The target is a shikimate kinase from Comamonas, possibly a single domain of it: MPTRSIVIFGPRGCGKASQAARLQQHFGLSKVYDTDCEGLTSARQLPRHDTLILANTQPQHCPVRSMSFEQAVRQMAQAPNHAHG

The starting binder is a nanobody (VHH) of 125 residues: QVQLVESGGGVVQPGRSLRLSCAASGSGFFILEMGWYRQAPGKQRELVASIATLSGRTNYADSVKGRFTISRDNSKNTMYLQMNSLKPEDTAVYYCYAKAFDLDDEDYDEDYDYWGQGTQVTVSS

Folding the sequences together gives this model.
């Protein structure tokens, strides 16, 4: 089953783009869709699977799950090693 | 269905300011983009400003750049247009616009355009 995409949102310049590789590894996603670079003004553009979607604002009613960049960073900090597993 | 309600129009003197608001309501939709269009008598409807909901990127007609600012309150699904340094040429009916898709559609492959009823802005001495 393909991994569901996730929207990571935070203000422009908060670090989400620079941390994209770490976020991809954390969520198990192979693609990045940066809405600031590629735009998202059509339903067909919304990647539903395997994609880290970067947004500058919190989505309202978005069909793709979302998490703030701040919360994602906290999750990455909570799982820095395999001792939990 | 998205329902759009504009407010804030009125009659003002040249050089003054107005702030338009557009509240989006309804359920079962995700809004991709919001914007303002205007139509003066005898003219075609034209884009004034737009804002993409996820990126926050804005676009402006050349005639309003530097004078108008579009913004959005993410938590309220409300969009604003701050209109400064108003000119008689800005006189028009201003329409709120939204592009959205229906969350009940599993394919998410069709966008729908929604329009408000319009609010009159008149700039005259």
């Amino acid at each position: 089953m393909p991994t569901r995409s996730i929207v990571i949102f935070g203000p422009r310049g908060c670090g989400k783009a620079s941390q994209a590789a770490r976020l991809q590894q954390h969520f198990g996603l192979s693609k990045v869709y940066d809405t600031d670079c590629e735009g998202l003004t059509s339903a067909r553009q919304l990647p539903r699977h395997d994609t880290l979607i970067l947004a500058n604002t919190q989505p309202q009613h978005c069909p793709v799950r979302s998490m703030s960049f701040e919360q994602a960073v906290r999750q990455m900090a909570q799982a820095p090693n395999h001792a939990h597993g | 269905q998205v329902q759009l309600v504009e407010s804030g129009g009125g009659v003002v003197q040249p050089g003054r300011s107005l702030r338009l608001s557009c509240a989006a309501s309804g359920s079962g939709f995700f809004i991709l983009e919001m914007g303002w269009y205007r139509q003066a008598p005898g003219k075609q409807r034209e884009l004034v400003a737009s804002i993409a909901t996820l990126s926050g990127r804005t676009n402006y007609a050349d005639s309003v750049k530097g004078r108008f600012t579009i913004s959005r309150d993410n938590s309220k699904n409300t969009m604003y247009l701050q209109m400064n340094s108003l000119k008689p040429e800005d006189t028009a009916v201003y329409y709120c616009y939204a592009k959205a898709f229906d969350l009940d559609d599993e394919d998410y492959d069709e966008d729908y355009d929604y329009w408000g009823q319009g609010t009159q802005v008149t700039v005259s001495s």

The site is mostly loop. It takes in target R12, the stretch from T35 to R48, which includes short helical segments, and the stretch from A55 to V64. At the start, the binder's CDR2 lies along target A55 to P59, CDR1 touches T41, S42 and Q60 to P63, and CDR3 reaches T41 to A43, L46, R48 and P63. Residues are numbered sequentially along each chain, not by an antibody scheme.

Every structure and binding outcome described here is computed, and none is measured. Each design carries one substitution and is compared with the template, meaning the best design up to that point.

## Design 1: A52->Q

With A52->Q in CDR2, computed binding goes up. The alanine has no steady contact with the target, while the longer glutamine just grazes target G39, L40 and T41. It may be filling unused space beside this loop, though such light contact is a thin explanation. Binder R57 stops packing on target D36, and binder N74 loses its hydrogen bond to the Q58 backbone. Q52 is carried into the template.

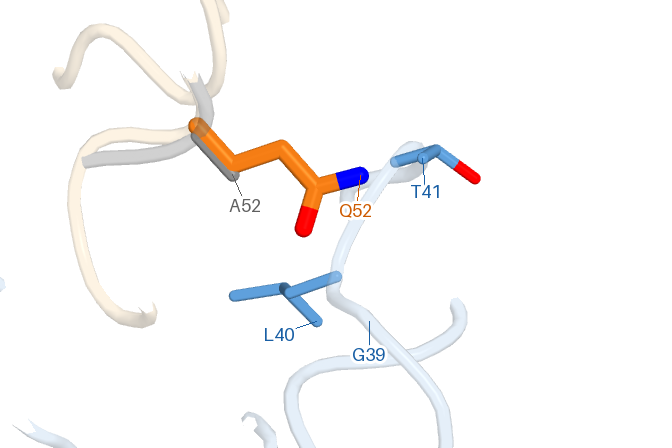
A52->Q beside target G39, L40 and T41, with the old side chain in gray, the new one in orange and target residues in blue. Dashes in these pictures mark polar contacts in a single prediction; the text goes by what most predictions agree on, which may be fewer bonds.

## Design 2: S55->R

The predicted effect of S55->R, also in CDR2, is strongly negative. Serine packs on target T35 while its backbone hydrogen-bonds to R12 and N56. With arginine, the complex cannot be modelled with confidence, so there are no new contacts to interpret. A long side chain may simply be too much for this spot.

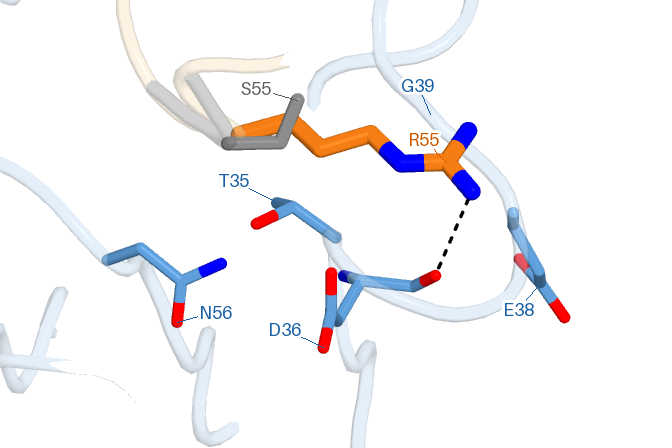
S55->R with target T35, D36, E38, G39 and N56.

## Design 3: L32->T

L32->T in CDR1 sends computed binding sharply down. Leucine packs on target L40 and S42, whereas threonine packs on L40 and T41. Contact with the loop survives, but a shorter, more polar side chain probably covers it less well. The template keeps L32.

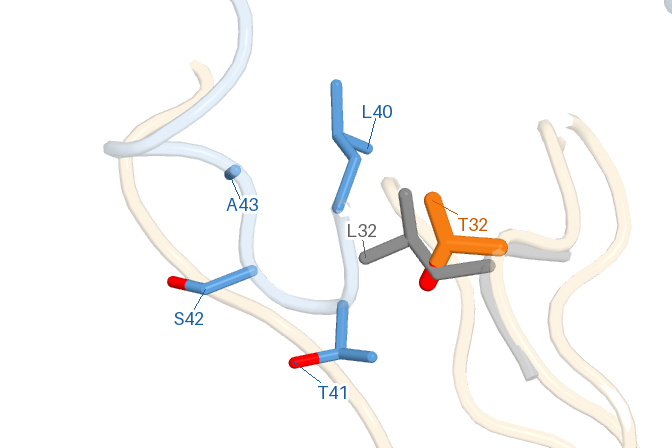
L32->T with target L40, T41, S42 and A43.

## Design 4: L103->S

For L103->S in CDR3, the predicted effect is positive. Leucine packs on target P63, and serine instead hydrogen-bonds to the backbone of H61. That exposed backbone seems to suit a small polar partner.

Other binder residues shift too. Q52 now packs on target T41, Y108 bonds to the L46 backbone, and R57 trades its hydrogen bond to the D36 backbone for packing on that residue. D111 loses its bond to target S42. The template now carries Q52 and S103.

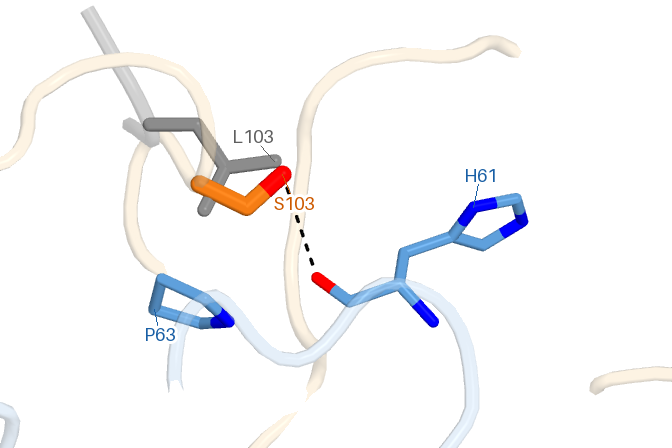
L103->S with target H61 and P63.

## Design 5: D107->E

D107->E in CDR3 leaves computed binding about where it was. Both residues hydrogen-bond to target R48 through their own backbone, an interaction that need not depend on side-chain length. Binder S103 picks up packing on target P63 with no evident benefit, and D107 stays.

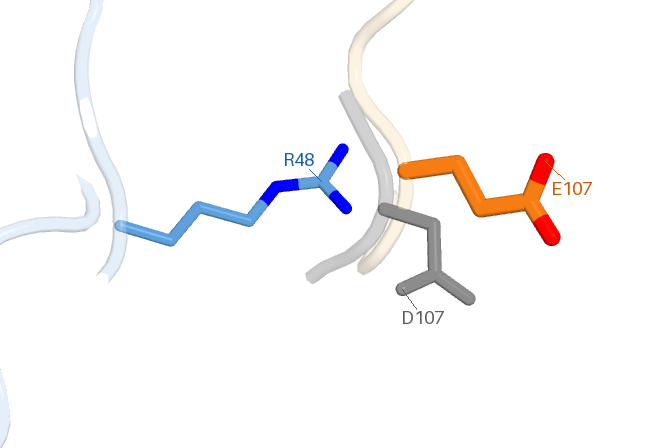
D107->E with target R48.

## Design 6: D111->E

Computed binding goes down steeply with D111->E in CDR3. Aspartate hydrogen-bonds to the backbone of target A43. Glutamate keeps that bond, adds one to S42 and packs on both residues, which looks like a local gain.

Elsewhere, however, hydrogen bonds disappear between binder S55 and target R12, binder E106 and target R48, and binder Y108 and target L46. The extra methylene may push the binder out of register with the rest of the site.

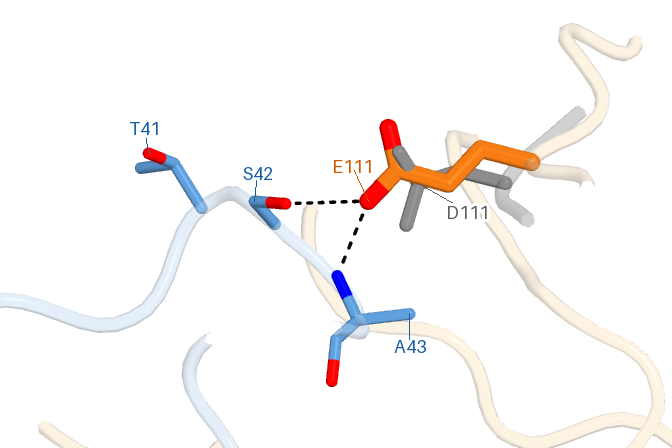
D111->E with target T41, S42 and A43.

## Design 7: L32->W

L32->W has a negative predicted effect. Tryptophan retains leucine's packing on target L40 and S42 and extends it to T41, and binder D109 gains a salt bridge with target R48. But binder Q52 and L54 lose their packing on T41 and L40 respectively, and binder K99 loses its hydrogen bond to the T41 backbone. The large ring appears to crowd out its neighbours. Taken with threonine, this suggests that position 32 needs a medium-sized hydrophobic residue.

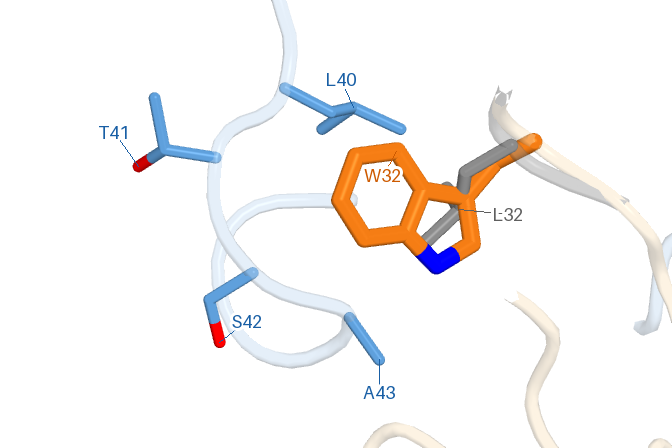
L32->W with target L40, T41, S42 and A43.

## Design 8: F30->Y

When F30->Y adds a hydroxyl in CDR1, computed binding goes down. Phenylalanine packs on target P59, H61, C62 and P63. Tyrosine keeps H61 to P63 but exchanges P59 for L46, while binder Q52 moves from target T41 to G39 and L40. The hydroxyl finds no hydrogen-bond partner on the target, so it may be costly to place against this largely nonpolar patch.

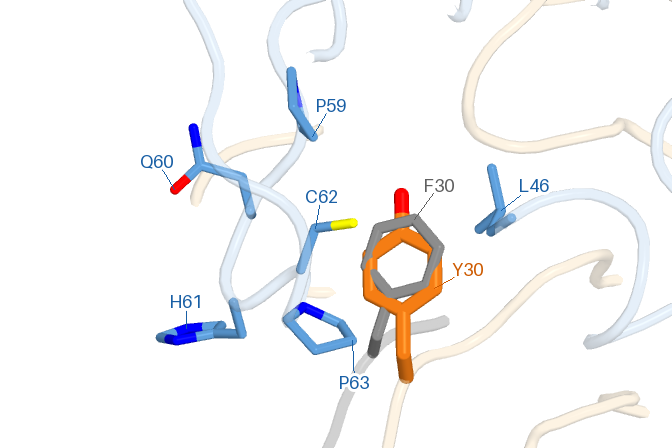
F30->Y with target L46 and P59 through P63.

## Design 9: S55->H

S55->H produces a large drop in computed binding. Histidine still packs on target T35, reaches G39 and keeps the backbone hydrogen bond to N56, but the bond to R12 is gone. Nearby, binder Q52, L54 and R57 lose packing on target T41, T35 and D36 respectively. A ring in place of serine seems to loosen much of CDR2.

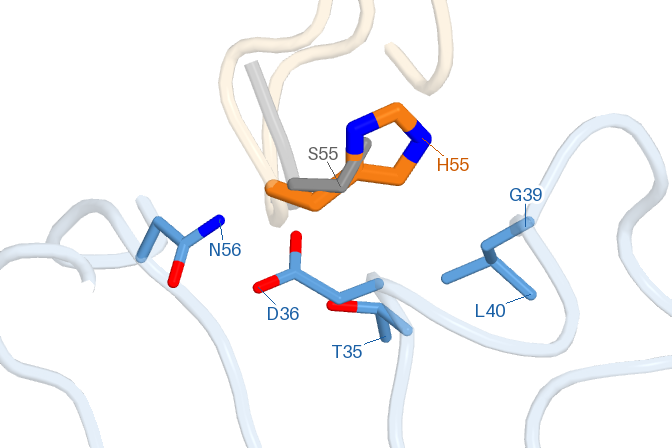
S55->H with target T35, D36, G39, L40 and N56.

## Design 10: D111->N

The predicted effect of D111->N is negative. Asparagine preserves the hydrogen bond to the target A43 backbone and adds one to the T41 backbone, while binder Q52 shifts from T41 to L40. These contacts do not explain the loss. One possibility is that a carboxylate pairs better with the backbone NH groups where the A43 helix begins. Since glutamate also fares poorly, both charge and short reach appear to matter.

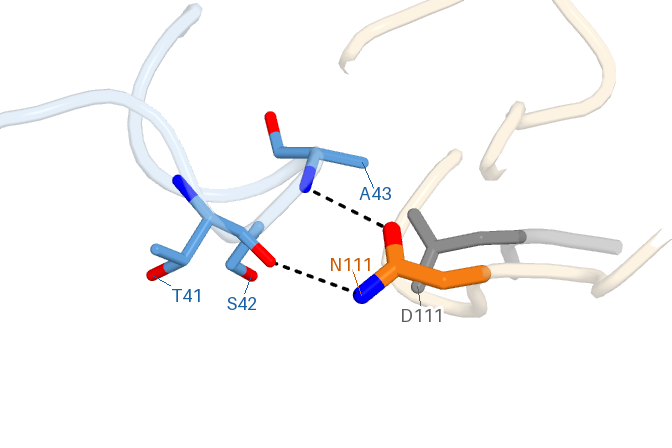
D111->N with target T41, S42 and A43.

## Design 11: Y108->D

Computed binding is essentially unchanged by Y108->D in CDR3. Tyrosine packs on target A43, L46, R48 and P63 and hydrogen-bonds with L46 and R48, whereas aspartate has no lasting contact. Binder S55, E106 and D109 also lose hydrogen bonds, offset only by new packing from binder L32 and S103. The contacts do not account for this tolerance, which shows that a well-connected residue can still be replaceable. The template keeps Y108.

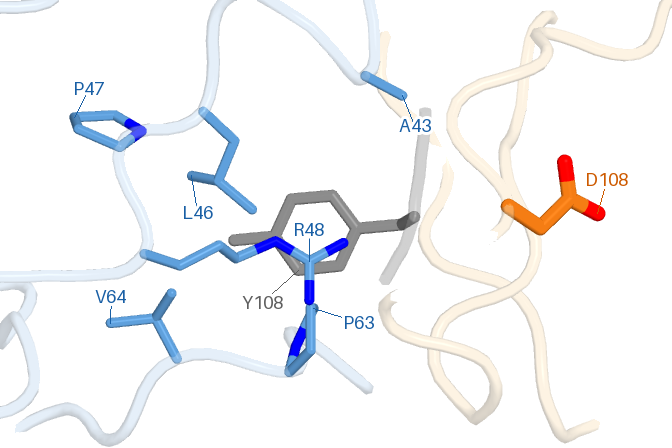
Y108->D with target A43, L46, P47, R48, P63 and V64.

## Design 12: K99->Q

K99->Q in CDR3 has a strongly negative predicted effect. Lysine donates a hydrogen bond to the backbone of target T41, and the glutamine variant yields no reliable binding pose. Glutamine can also donate hydrogen bonds, but it is shorter and uncharged, so reach or charge may be what is missing.

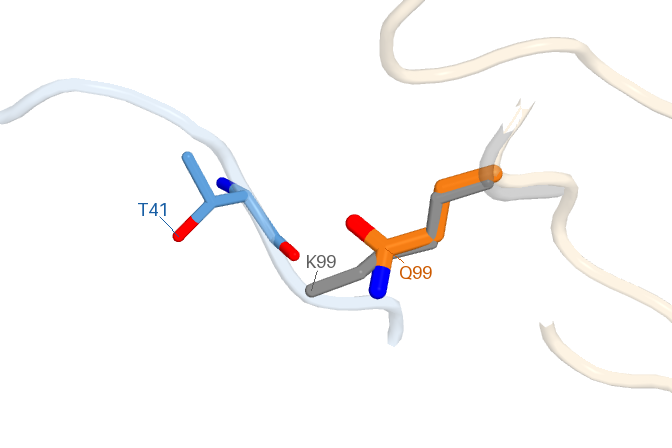
K99->Q near target T41, with the variant overlaid on the template's pose.

## Design 13: L54->M

With L54->M in CDR2, the predicted effect is neutral. Methionine reproduces leucine's packing on target T35, L40, A55 and P59 and also reaches C62. The backbone hydrogen bonds with N56 and T57 remain. This pocket seems to accept either hydrophobic side chain, and L54 stays.

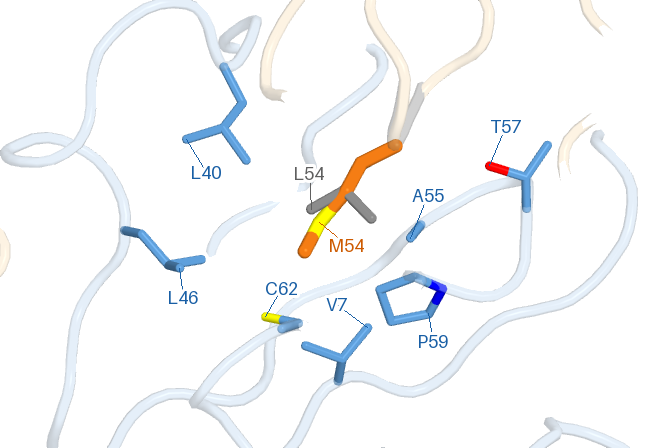
L54->M with target V7, L40, L46, A55, T57, P59 and C62.

## Design 14: K99->E

Reversing the charge with K99->E takes computed binding far down. Again no trustworthy pose emerges. A carboxylate cannot replace lysine as a donor to the target T41 backbone, and it adds negative charge to an already acidic CDR3. Both replacements are consistent with a need for a long, positively charged side chain.

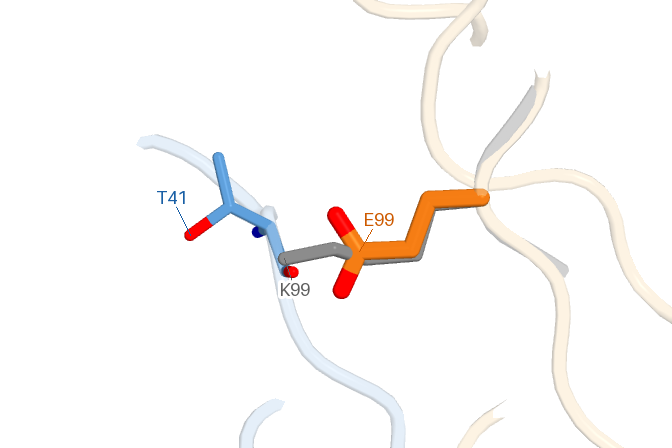
K99->E near target T41, with the variant overlaid on the template's pose.

## Design 15: F101->L

F101->L in CDR3 moves computed binding up. Phenylalanine packs on target A43, L46 and P63, and leucine keeps A43 and P63. Binder F30 takes over the contact with L46, and binder L32 and E33 now pack on target T41, although L54 loses L40. The smaller side chain plausibly lets CDR1 settle closer. L101 joins Q52 and S103 in the template.

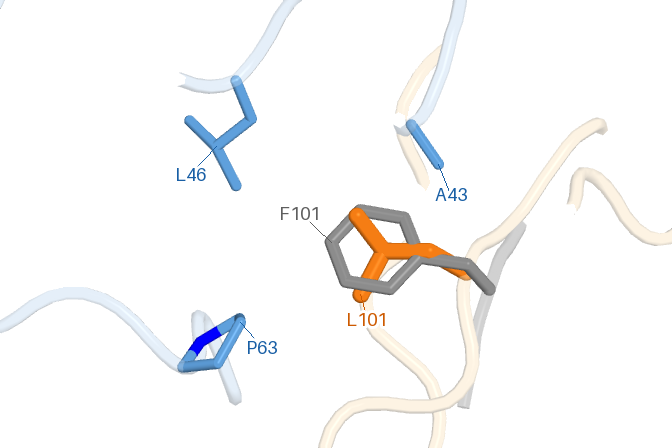
F101->L with target A43, L46 and P63.

## Design 16: D107->Y

D107->Y makes no appreciable difference to computed binding. In the current template, aspartate forms a salt bridge with target R48. Tyrosine gives that up and hydrogen-bonds to R48 through its backbone. The charge pair seems to be worth little, perhaps because it is exposed to solvent.

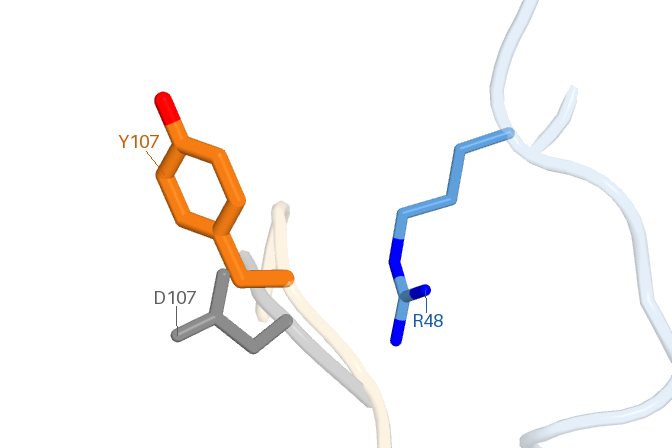
D107->Y with target R48.

## Design 17: S55->R

On the current template, S55->R lowers computed binding greatly. This time a pose is available. Arginine keeps the contacts with target T35 and N56 and engages D36 through packing, a salt bridge and a hydrogen bond to its backbone. However, serine's backbone bond to R12 is lost, and so are the contacts of binder E33, R57 and N74 with target T41, D36 and Q58 respectively. The salt bridge apparently cannot repay the disruption caused by the added bulk.

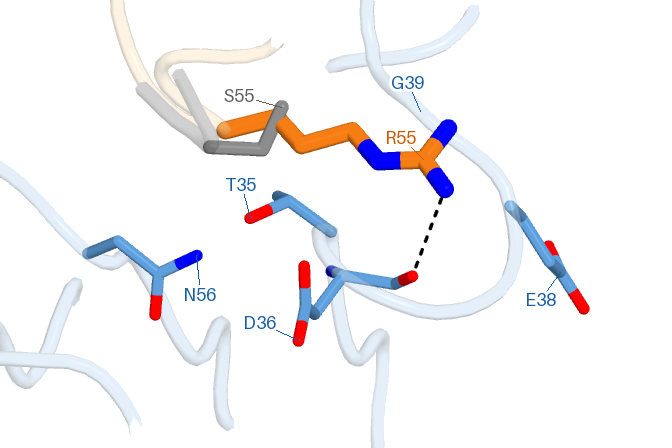
S55->R with target T35, D36, E38, G39 and N56.

## Design 18: D107->N

Computed binding holds level with D107->N. The salt bridge to target R48 disappears, and asparagine makes no consistent contact in its place. Glutamate, tyrosine and asparagine are all tolerated, so this side chain probably contributes little. D107 stays.

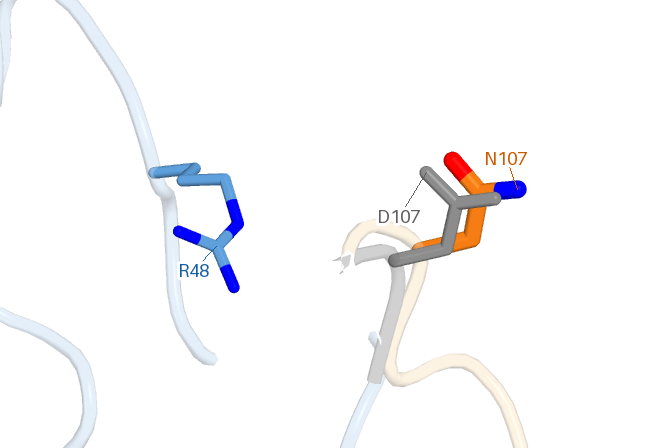
D107->N with target R48.

## Design 19: S55->N

For S55->N, the predicted effect is negative. Asparagine keeps serine's backbone hydrogen bonds to target R12 and N56 and its packing on T35, and adds a bond to the T35 backbone. Binder R57 stops packing on target D36 and bonds to the C37 backbone instead. The penalty is milder than with histidine or arginine, which fits a tight space where even modest growth has a cost.

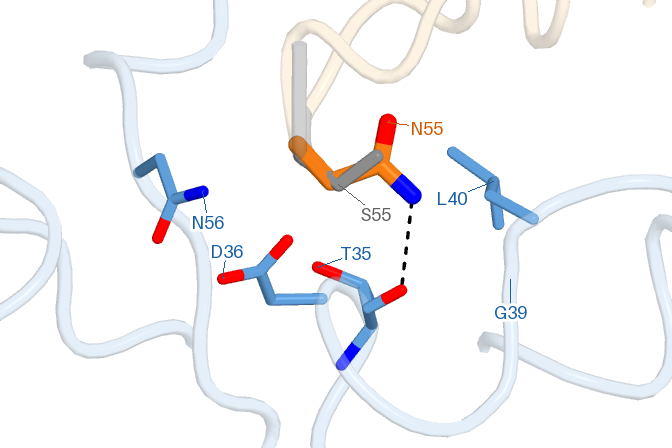
S55->N with target T35, D36, G39, L40 and N56.

## The final design

The best design overall is design 15, which combines A52->Q, F101->L and L103->S: QVQLVESGGGVVQPGRSLRLSCAASGSGFFILEMGWYRQAPGKQRELVASIQTLSGRTNYADSVKGRFTISRDNSKNTMYLQMNSLKPEDTAVYYCYAKALDSDDEDYDEDYDYWGQGTQVTVSS

Its computed binding is far above that of the starting nanobody, and its interface is modelled with confidence. In this model, binder Q52 both packs on target T41 and hydrogen-bonds to the L40 backbone. Binder S103 no longer shows its bond to target H61, so that bond may not be the whole reason serine helps.

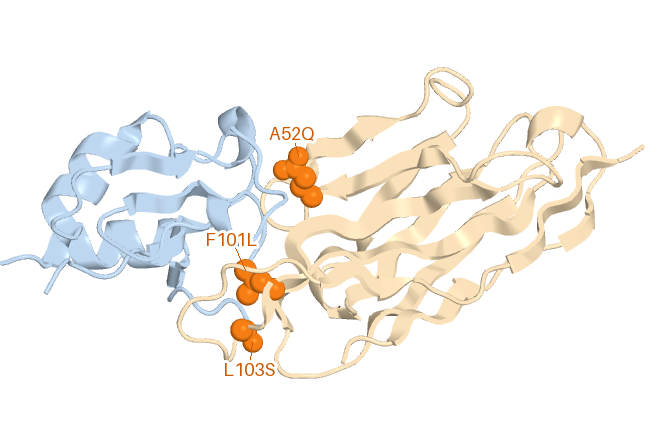
The whole final complex, with the target in pale blue, the binder in pale orange and side chains that differ from the start as orange spheres.

## What this target wants

The predictions favor a binder that fits closely around target L40 to A43. That means lysine at binder position 99 for the T41 backbone, a short acidic residue at 111 for the A43 backbone, a medium hydrophobic residue such as leucine at 32, and glutamine over alanine at 52.

Along target N56 and T57, the models rely on backbone hydrogen bonds from CDR2. Binder position 54 takes leucine or methionine, and 55 does best as a small serine. Around target P63, the predictions prefer phenylalanine to tyrosine at binder position 30, leucine to phenylalanine at 101, and serine to leucine at 103. Binder positions 107 and 108, facing target R48, tolerate the substitutions tried but gain nothing from them.

The changes to avoid are added bulk at 55, a much larger or a smaller polar residue at 32, a hydroxyl on the ring at 30, loss of the lysine at 99, and lengthening or neutralizing the aspartate at 111. Extra contacts at one position often accompany lower computed binding here, particularly when neighbouring residues lose theirs.